# Nanobody substitutions against methylmalonyl-CoA epimerase

Target, methylmalonyl-CoA epimerase: MDTCIHHIAIAVHDLDAALTFYRDVLGLEVVERRAVPEEGVEIAFLPVGEGKIELLQPLSEEGGVARFLEKRGEGMHHVCLRVSDIEAAMERLRAAGARLLSEEPQVGARGTRYAFIHPKSAHGVLLELYEVAE

Starting nanobody, numbered sequentially along its chain: QWQLVESGGGLVQAGGSLRLSCTASGFTSSNYLIGWYRQTAGNEREWVAFIYSGGGTDYADSVKGRFTISRDNAKNTVYLQMNSLKPEDTAVYYCAAHVYGPYQFEEYWGQGTPVTVSS

In silico complex, binder last:
């Protein structure tokens, strides 16, 4: 078994306002907060057990999170699972008939490999895989 | 904004062939895939095929060996070559673009092109 929750991403209009609830009321610690200008988003990670809550605020009225907020309002954006071998996980998912959104793993800005599964294959959840070596 | 326009639908006899085209414009993302779907009255849209940005393809079991998805990047056009057509292939065929990224998931749909396969 090499799969666990890496993070649950939540789209919010205003990161400071959201932190009034998640950090100040719930008592969660912010371990990372930064802008990701190339993606048009500011993010904050708050650990909860072995996983994290990831809060997403748009930096402008453009970009994917801004469009998500316009269509859906604030709420859960995606769920990310950690896997130790992303190519093997994708092959298993493809063999089971899951609809992958990319043929191969994508590479993020910090070298982390990731992939997305179409929500129709995951009962309405946008599912992400992150490769984290053991 | 993504715009997708399907063409090439029509009436064809069983055993025949038809090529559908999907012309895409308004590209503002490099991470996407194009798919074909089809729909009969009263049913949900059924996935038919994907073509990925790197050129790889995936097909639904019901069309494997009969349908081929391909792309002409110079024309921003994706094709669905449909061979050995059967009456059960009768549907409205839709082209879709799925745009993805770490913080992005969007779908864009064409208006559809009807295909009728007569016996």
């Amino acid at each position: 078994m090499d799969t666990c929750i890496h993070h649950i991403a939540i789209a919010v209009h205003d990161l400071d306002a959201a932190l009034t609830f998640y950090r100040d009321v719930l008592g969660l610690e912010v371990v990372e907060r930064r802008a990701v200008p190339e993606e048009g988003v500011e993010i904050a990670f708050l650990p909860v057990g072995e996983g994290k809550i990831e809060l997403l605020q748009p930096l402008s009225e453009e970009g994917g999170v801004a469009r998500f907020l316009e269509k859906r309002g604030e709420g859960m954006h995606h769920v990310c699972l950690r896997v130790s071998d992303i190519e093997a996980a994708m092959e298993r998912l493809r063999a089971a008939g899951a609809r992958l959104l990319s043929e191969e793993p994508q590479v993020g800005a910090r070298g982390t490999r990731y992939a997305f599964i179409h929500p129709k294959s995951a009962h309405g959840v946008l599912l992400e895989l992150y490769e984290v070596a053991e | 904004q993504w715009q997708l326009v399907e063409s090439g639908g029509g009436l064809v006899q069983a055993g025949g062939s038809l090529r559908l085209s999907c012309t895409a414009s308004g590209f503002t993302s490099s991470n996407y895939l194009i798919g074909w779907y089809r729909q009969t009255a009263g049913n949900e849209r059924e996935w038919v095929a994907f073509i990925y940005s790197g050129g790889g393809t995936d097909y639904a079991d019901s069309v494997k060996g009969r349908f081929t998805i391909s792309r002409d990047n110079a024309k921003n056009t994706v094709y669905l070559q449909m061979n050995s057509l059967k009456p059960e292939d009768t549907a409205v065929y839709y082209c879709a673009a799925h745009v993805y990224g770490p913080y992005q998931f969007e779908e864009y749909w064409g208006q559809g092109t009807p295909v009728t396969v007569s016996s």

None of these binders has been made or assayed, so every structure and binding effect is a prediction.

## CDR3 and its neighbouring loops

What do N31Y in CDR1 and Y103L in CDR3 do to the starting binder?

Result: The candidate underperforms badly in silico, so the starting design remains the baseline. There, binder N31 only grazes target Q106, while binder Y103 lies against target E39, V41, I43 and L56 and hydrogen-bonds to E54. Losing that ring may be costly, but the candidate has no reliable modelled placement from which to judge either substitution.

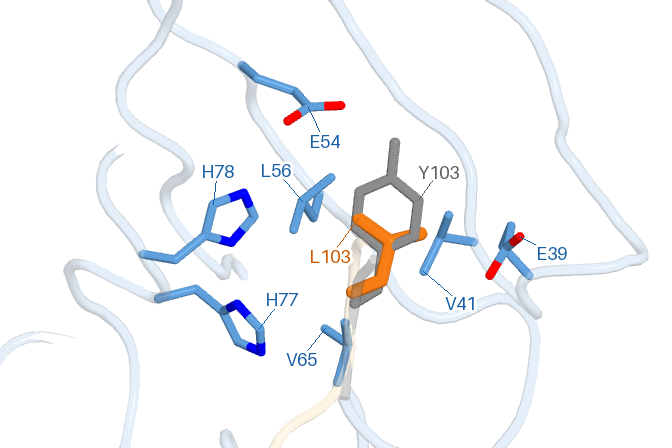
Binder Y103L, with the old side chain gray, the new one orange, and target residues including E39, V41, E54 and L56 blue. These views use one predicted model apiece and draw its polar contacts as dashes; the discussion ignores those that don't recur across predictions.

How does the binder fare with D58W in CDR2 and Q104D in CDR3?

Result: The pair is predicted to be neutral and is not kept. Binder W58 trades a salt bridge with target R94 for packing against R94, G97, A98 and R99. Binder D104 turns glancing contacts into packing against target G64 and a salt bridge with R67. The gains and losses may cancel.

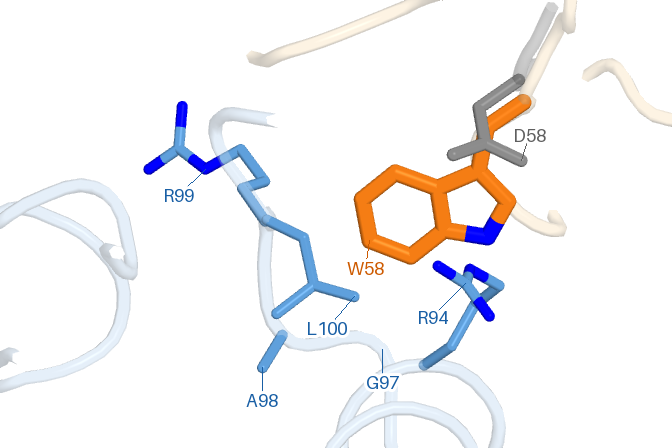
Binder D58W beside target R94, G97, A98 and R99.

What follows from two conservative CDR3 substitutions, Y100F and E106D?

Result: Predicted binding is about the same, and the baseline stands. Without its hydroxyl, binder residue 100 keeps target L101 but leaves S102 and Q106. The shorter acid at binder 106 preserves the salt bridge to target R67. Elsewhere, binder Y103 gains a backbone hydrogen bond with target V65, and binder F105 loses target H118.

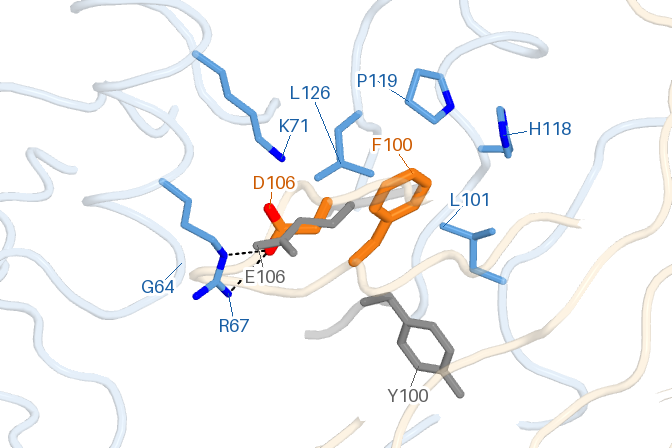
Binder Y100F and E106D with target R67, L101 and H118.

What if binder Y100F is paired with P102E?

Result: This candidate is predicted to bind more tightly, and both substitutions enter the baseline. Binder F100 keeps the tyrosine's partners and adds target F116. Where binder P102 simply rested on target Y114, E102 also packs against and hydrogen-bonds to target Y130, and its backbone bonds to target E39 and Y114. Replacing proline frees a backbone NH, which may help offset placing an acid near target E39.

Binder N31 gains a hydrogen bond to target Y114, and binder Y103 reaches target R34 and V36 while losing its bond to E54. Binder D58 loses its salt bridge, and binder F105 leaves target H118. Comparison with the previous candidate points toward P102E, although it is not tested alone.

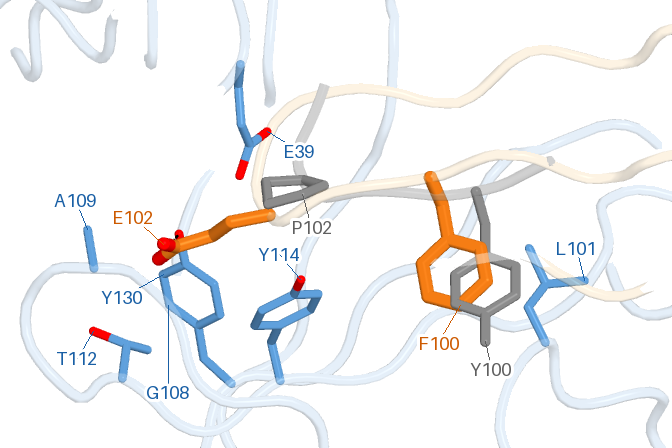
Binder P102E and Y100F with target E39, L101, Y114 and Y130.

How does a charge reversal in the binder, E102R, play out alongside E106D?

Result: The combination is expected to hurt and is dropped. Binder R102 meets target F116 and forms a salt bridge with E128, while binder D106 forms one with target R67. However, the hydrogen bonds of binder E102 disappear, as does the bond from binder N31 to target Y114. The new charge pairs apparently do not replace that network.

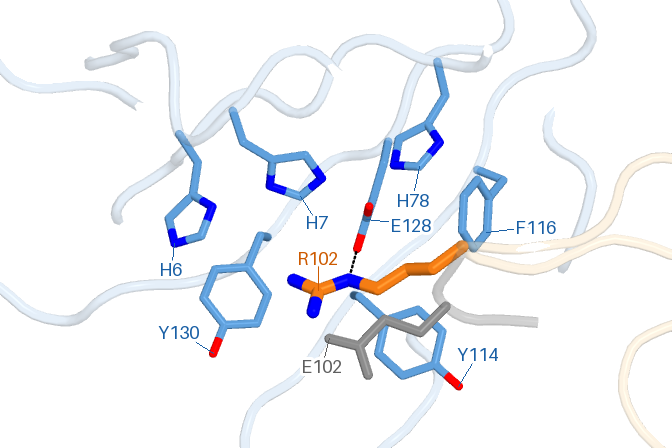
Binder E102R among target Y114, F116, E128 and Y130.

## CDR2 and the CDR3 contact patches

What happens with Y52R in CDR2 and E102I in CDR3?

Result: The pair is predicted to be strongly deleterious and is discarded. In the baseline, binder Y52 lies along target L101, S102 and E103 and hydrogen-bonds to the L100 backbone. Isoleucine at binder 102 cannot reproduce glutamate's side-chain bond to target Y130. Either change could matter, but the modelled complex is too uncertain to tell.

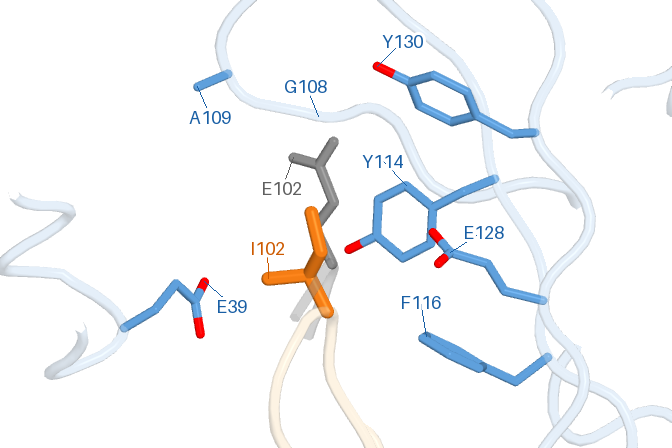
Binder E102I with target E39, Y114, F116 and Y130.

What comes of adding a ring to CDR2 with G56Y and removing one from CDR3 with Y103T?

Result: The candidate is predicted to bind more weakly, so neither is kept. Binder Y56 rests against target E103, which glycine hardly reached. Binder T103 hydrogen-bonds to target E39 but gives up R34, V36, V41, I43, E54 and L56. Threonine is probably too small for this largely hydrophobic patch of strands.

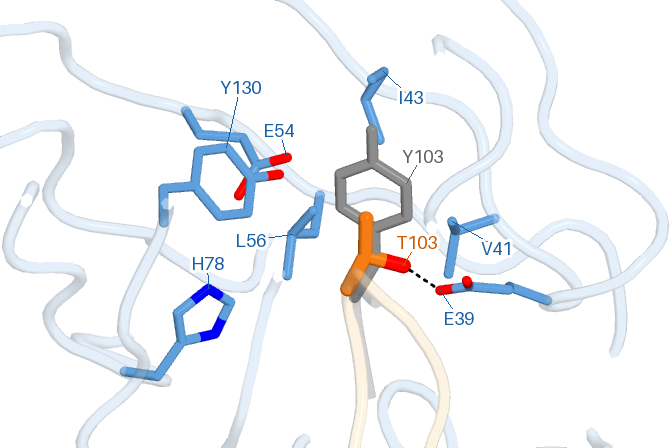
Binder Y103T facing target E39, V41, I43 and L56.

How does the binder respond to Y52H with Y103V?

Result: It underperforms the baseline in silico and is set aside. Binder H52 retains target S102 and E103 but loses L101 and the bond to L100. Binder V103 reaches only target E39 and V41, suggesting that a nonpolar side chain here also needs bulk. New hydrogen bonds from binder E102 and Q104 do not rescue the pair.

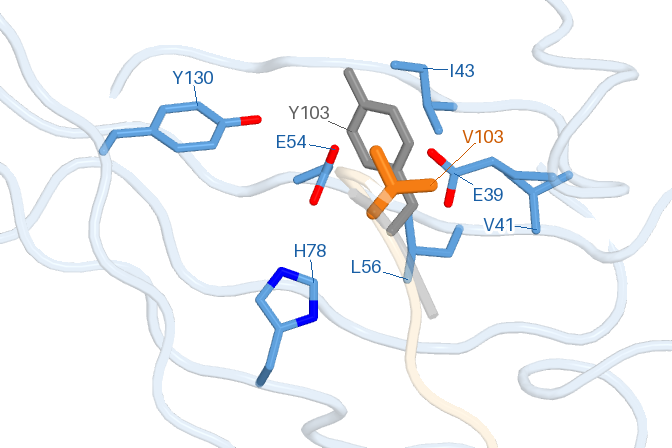
Binder Y103V near target E39, V41, I43 and E54.

What is the effect of binder G56S together with E106D?

Result: The effect is predicted to be neutral, leaving the baseline unchanged. Binder S56 turns a faint contact with target E103 into a hydrogen bond. Binder D106 stays against target G64 and R67 and adds a salt bridge to R67, which also bonds to the backbone of binder E107. These extra polar contacts may only repay the cost of displacing water.

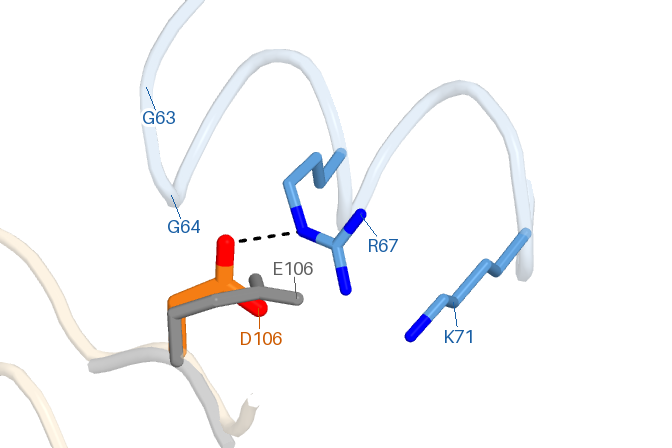
Binder E106D beside target G63, G64, R67 and K71.

What if two binder glycines gain side chains through G56A and G101E?

Result: This is expected to hurt severely, and both glycines stay. No dependable bound arrangement emerges. In the baseline, binder G56 brushes target E103, and binder G101 brushes target E39, Y114 and F116. Glutamate at 101 might crowd the loop or repel target E39, though its effect cannot be separated from that of G56A.

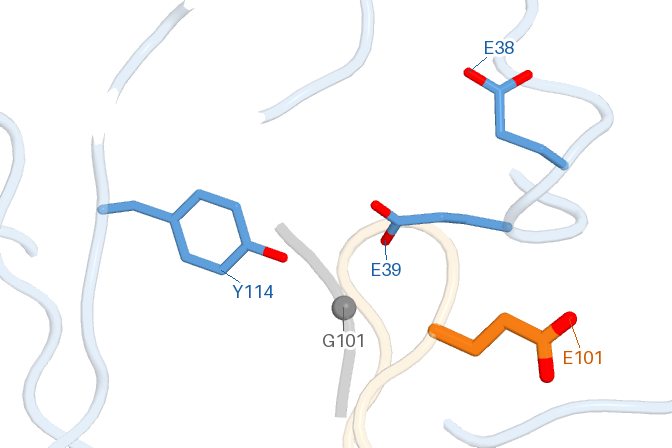
Binder G101E, overlaid on the baseline pose, with target E38, E39 and Y114.

What do Y52Q in CDR2 and Y108W in CDR3 do together?

Result: They are predicted to be deleterious and are not adopted. Like histidine, glutamine at binder 52 keeps target S102 and E103 but loses L101 and the L100 bond. Binder W108 leans on target R67 more than tyrosine did, but binder E106 loses its packing there, so the larger ring may merely exchange one contact for another.

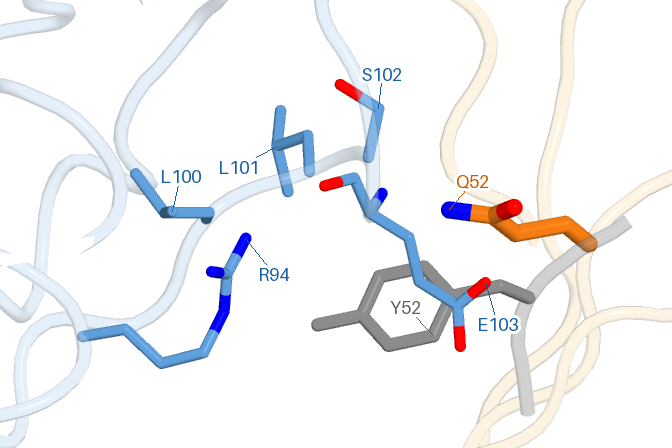
Binder Y52Q along target L100, L101, S102 and E103.

How do F50N in CDR2 and Y103F in CDR3 compare with the baseline?

Result: The candidate outperforms it in silico and becomes the new baseline. Binder F103 gives up the hydrogen bond to target R34 but keeps its packing against V36, E39, V41, I43, E54 and L56, so the hydroxyl appears dispensable.

Binder N50 largely withdraws from target R99, which now hydrogen-bonds to binder framework residue Y37, and binder H98 settles against target H118. Losses include the bond from binder Y52 to target L100. Either substitution, or both, could account for the improvement.

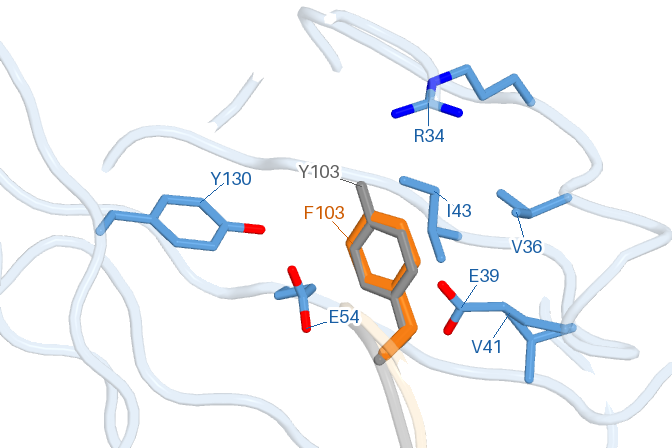
Binder Y103F among target R34, V36, V41, I43 and E54.

## Around target E39, H118 and E103

What happens when adjacent CDR3 positions change through G101Y and E102H?

Result: The candidate is predicted to bind far more weakly and is dropped. Binder H102 preserves glutamate's hydrogen-bond partners, and binder Y101 presses against target E39, which glycine only skimmed. Meanwhile, binder F103 loses target V41 and L56. The added bulk may be shifting that ring off its hydrophobic patch.

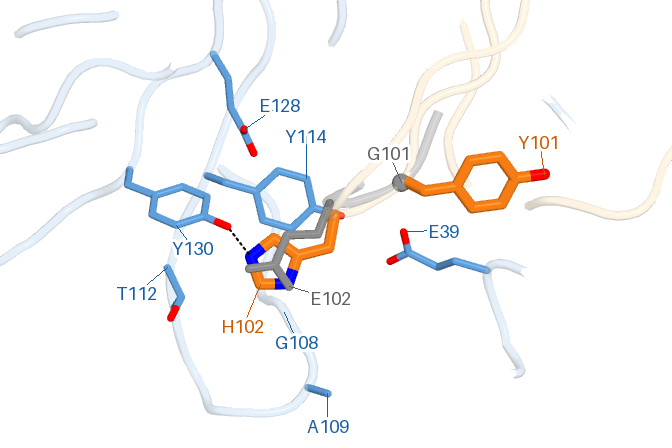
Binder E102H and G101Y with target E39, G108, Y114 and Y130.

What about G56R in CDR2 with H98Y in CDR3?

Result: Together they are expected to hurt, and the baseline holds. Binder Y98 reproduces histidine's contacts with target L101 and H118. Binder R56 touches target E103 but loses glycine's backbone bond to it and brings a positive charge near target R94. That repulsion is a plausible cause, despite hydrogen bonds gained by binder Y37 and Y52.

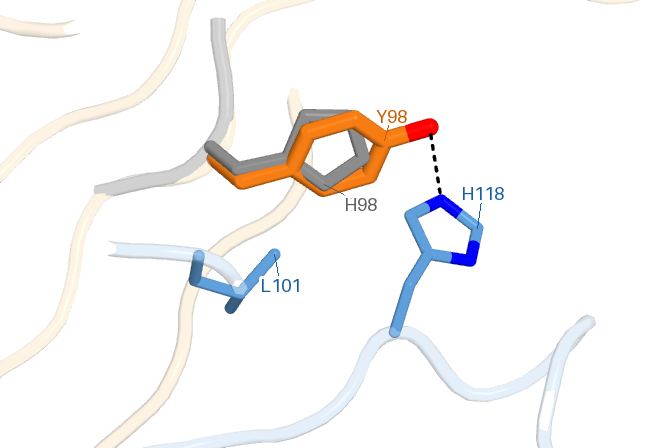
Binder H98Y beside target L101 and H118.

How does binder E102R behave when its partner is Q104F?

Result: The pair underperforms by a wide margin in silico and is discarded. Binder R102 forms salt bridges with target E54 and E128 but again lacks glutamate's hydrogen bonds. Binder F104 touches target G64 without glutamine's bond to that backbone. Binder F103 also loses target V36 and swaps its backbone bond from target E39 to H77, suggesting that the loop sits differently.

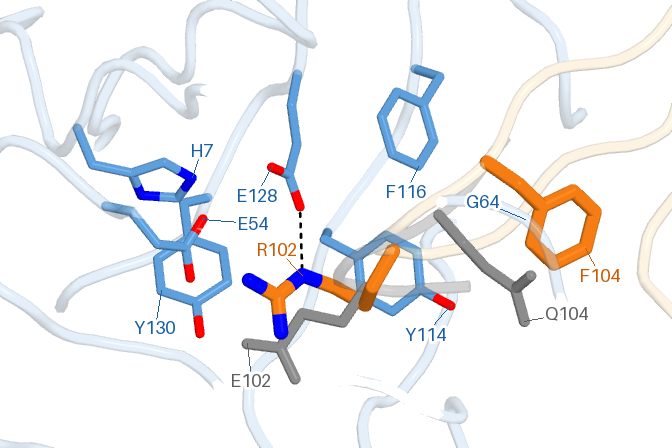
Binder E102R and Q104F with target E54, G64, Y114 and E128.

What changes with G54Y in CDR2 and Q104R in CDR3?

Result: The combination is predicted to be deleterious and is not kept. Despite its size, binder Y54 only skims target E103 and Q106, and nearby binder G56 loses its backbone bond to target E103. Binder R104 stays against target E39 but loses the bond to G64. Both larger side chains seem to offer little in return.

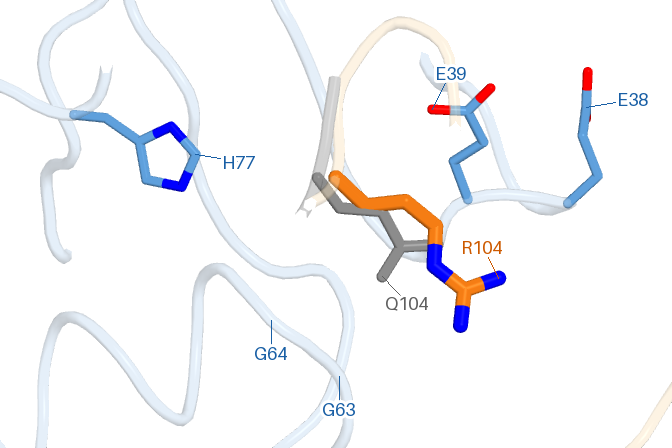
Binder Q104R near target E38, E39, G63 and G64.

What do binder Y52M and Y108D bring?

Result: The candidate is predicted to bind more weakly, so the baseline remains. Binder M52 keeps the tyrosine's packing against target L101, S102 and E103, and binder D108 turns a slight contact with target R67 into a salt bridge. These contacts do not explain the decline.

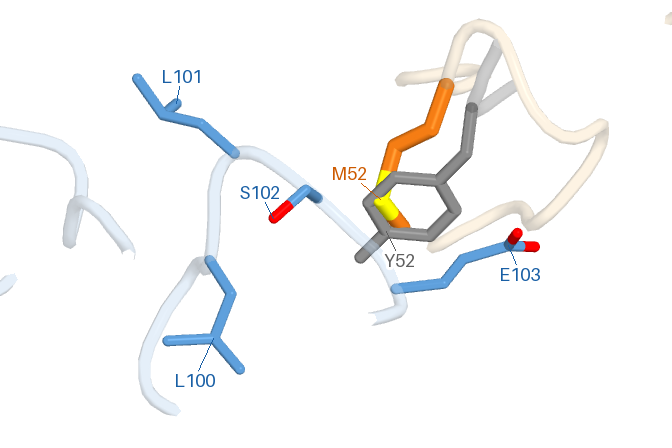
Binder Y52M along target L100, L101, S102 and E103.

## The whole interface

The best design carries F50N, Y100F, P102E and Y103F. It far outperforms the starting nanobody in silico, and its interface is modelled with confidence.

Its sequence: QWQLVESGGGLVQAGGSLRLSCTASGFTSSNYLIGWYRQTAGNEREWVANIYSGGGTDYADSVKGRFTISRDNAKNTVYLQMNSLKPEDTAVYYCAAHVFGEFQFEEYWGQGTPVTVSS

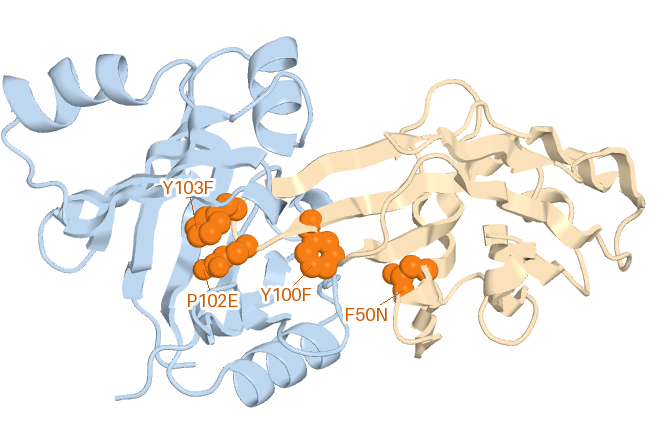
The final complex, with the target pale blue, the binder pale orange, and side chains that differ from the start as orange spheres.

The predictions favor an interface carried mainly by CDR3. Binder position 103 suits an aromatic ring that spans target V36, V41, I43 and L56. Position 102 suits glutamate, whose side chain bonds to target Y130 while its backbone bonds to target E39 and Y114. The best design flanks these with a small G101 and a polar Q104, which bonds to the backbone of target G64.

A second patch centres on target L101, surrounded by binder L33, Y52, H98, F100 and F105. Tyrosine is favored at 52, since every candidate replacing it underperforms. Nearby, the aromatic framework residues Y37 and W47 of the binder hold target R99.

Because substitutions come in pairs, these preferences are inferences. The predictions favor avoiding smaller, nonaromatic side chains at binder 103, large ones at 101, and arginine at 56 or 102. They also favor preserving the ring packing and hydrogen bonds of CDR3 over adding salt bridges, as no candidate with a new bridge to target R67, E54 or E128 improves on its baseline.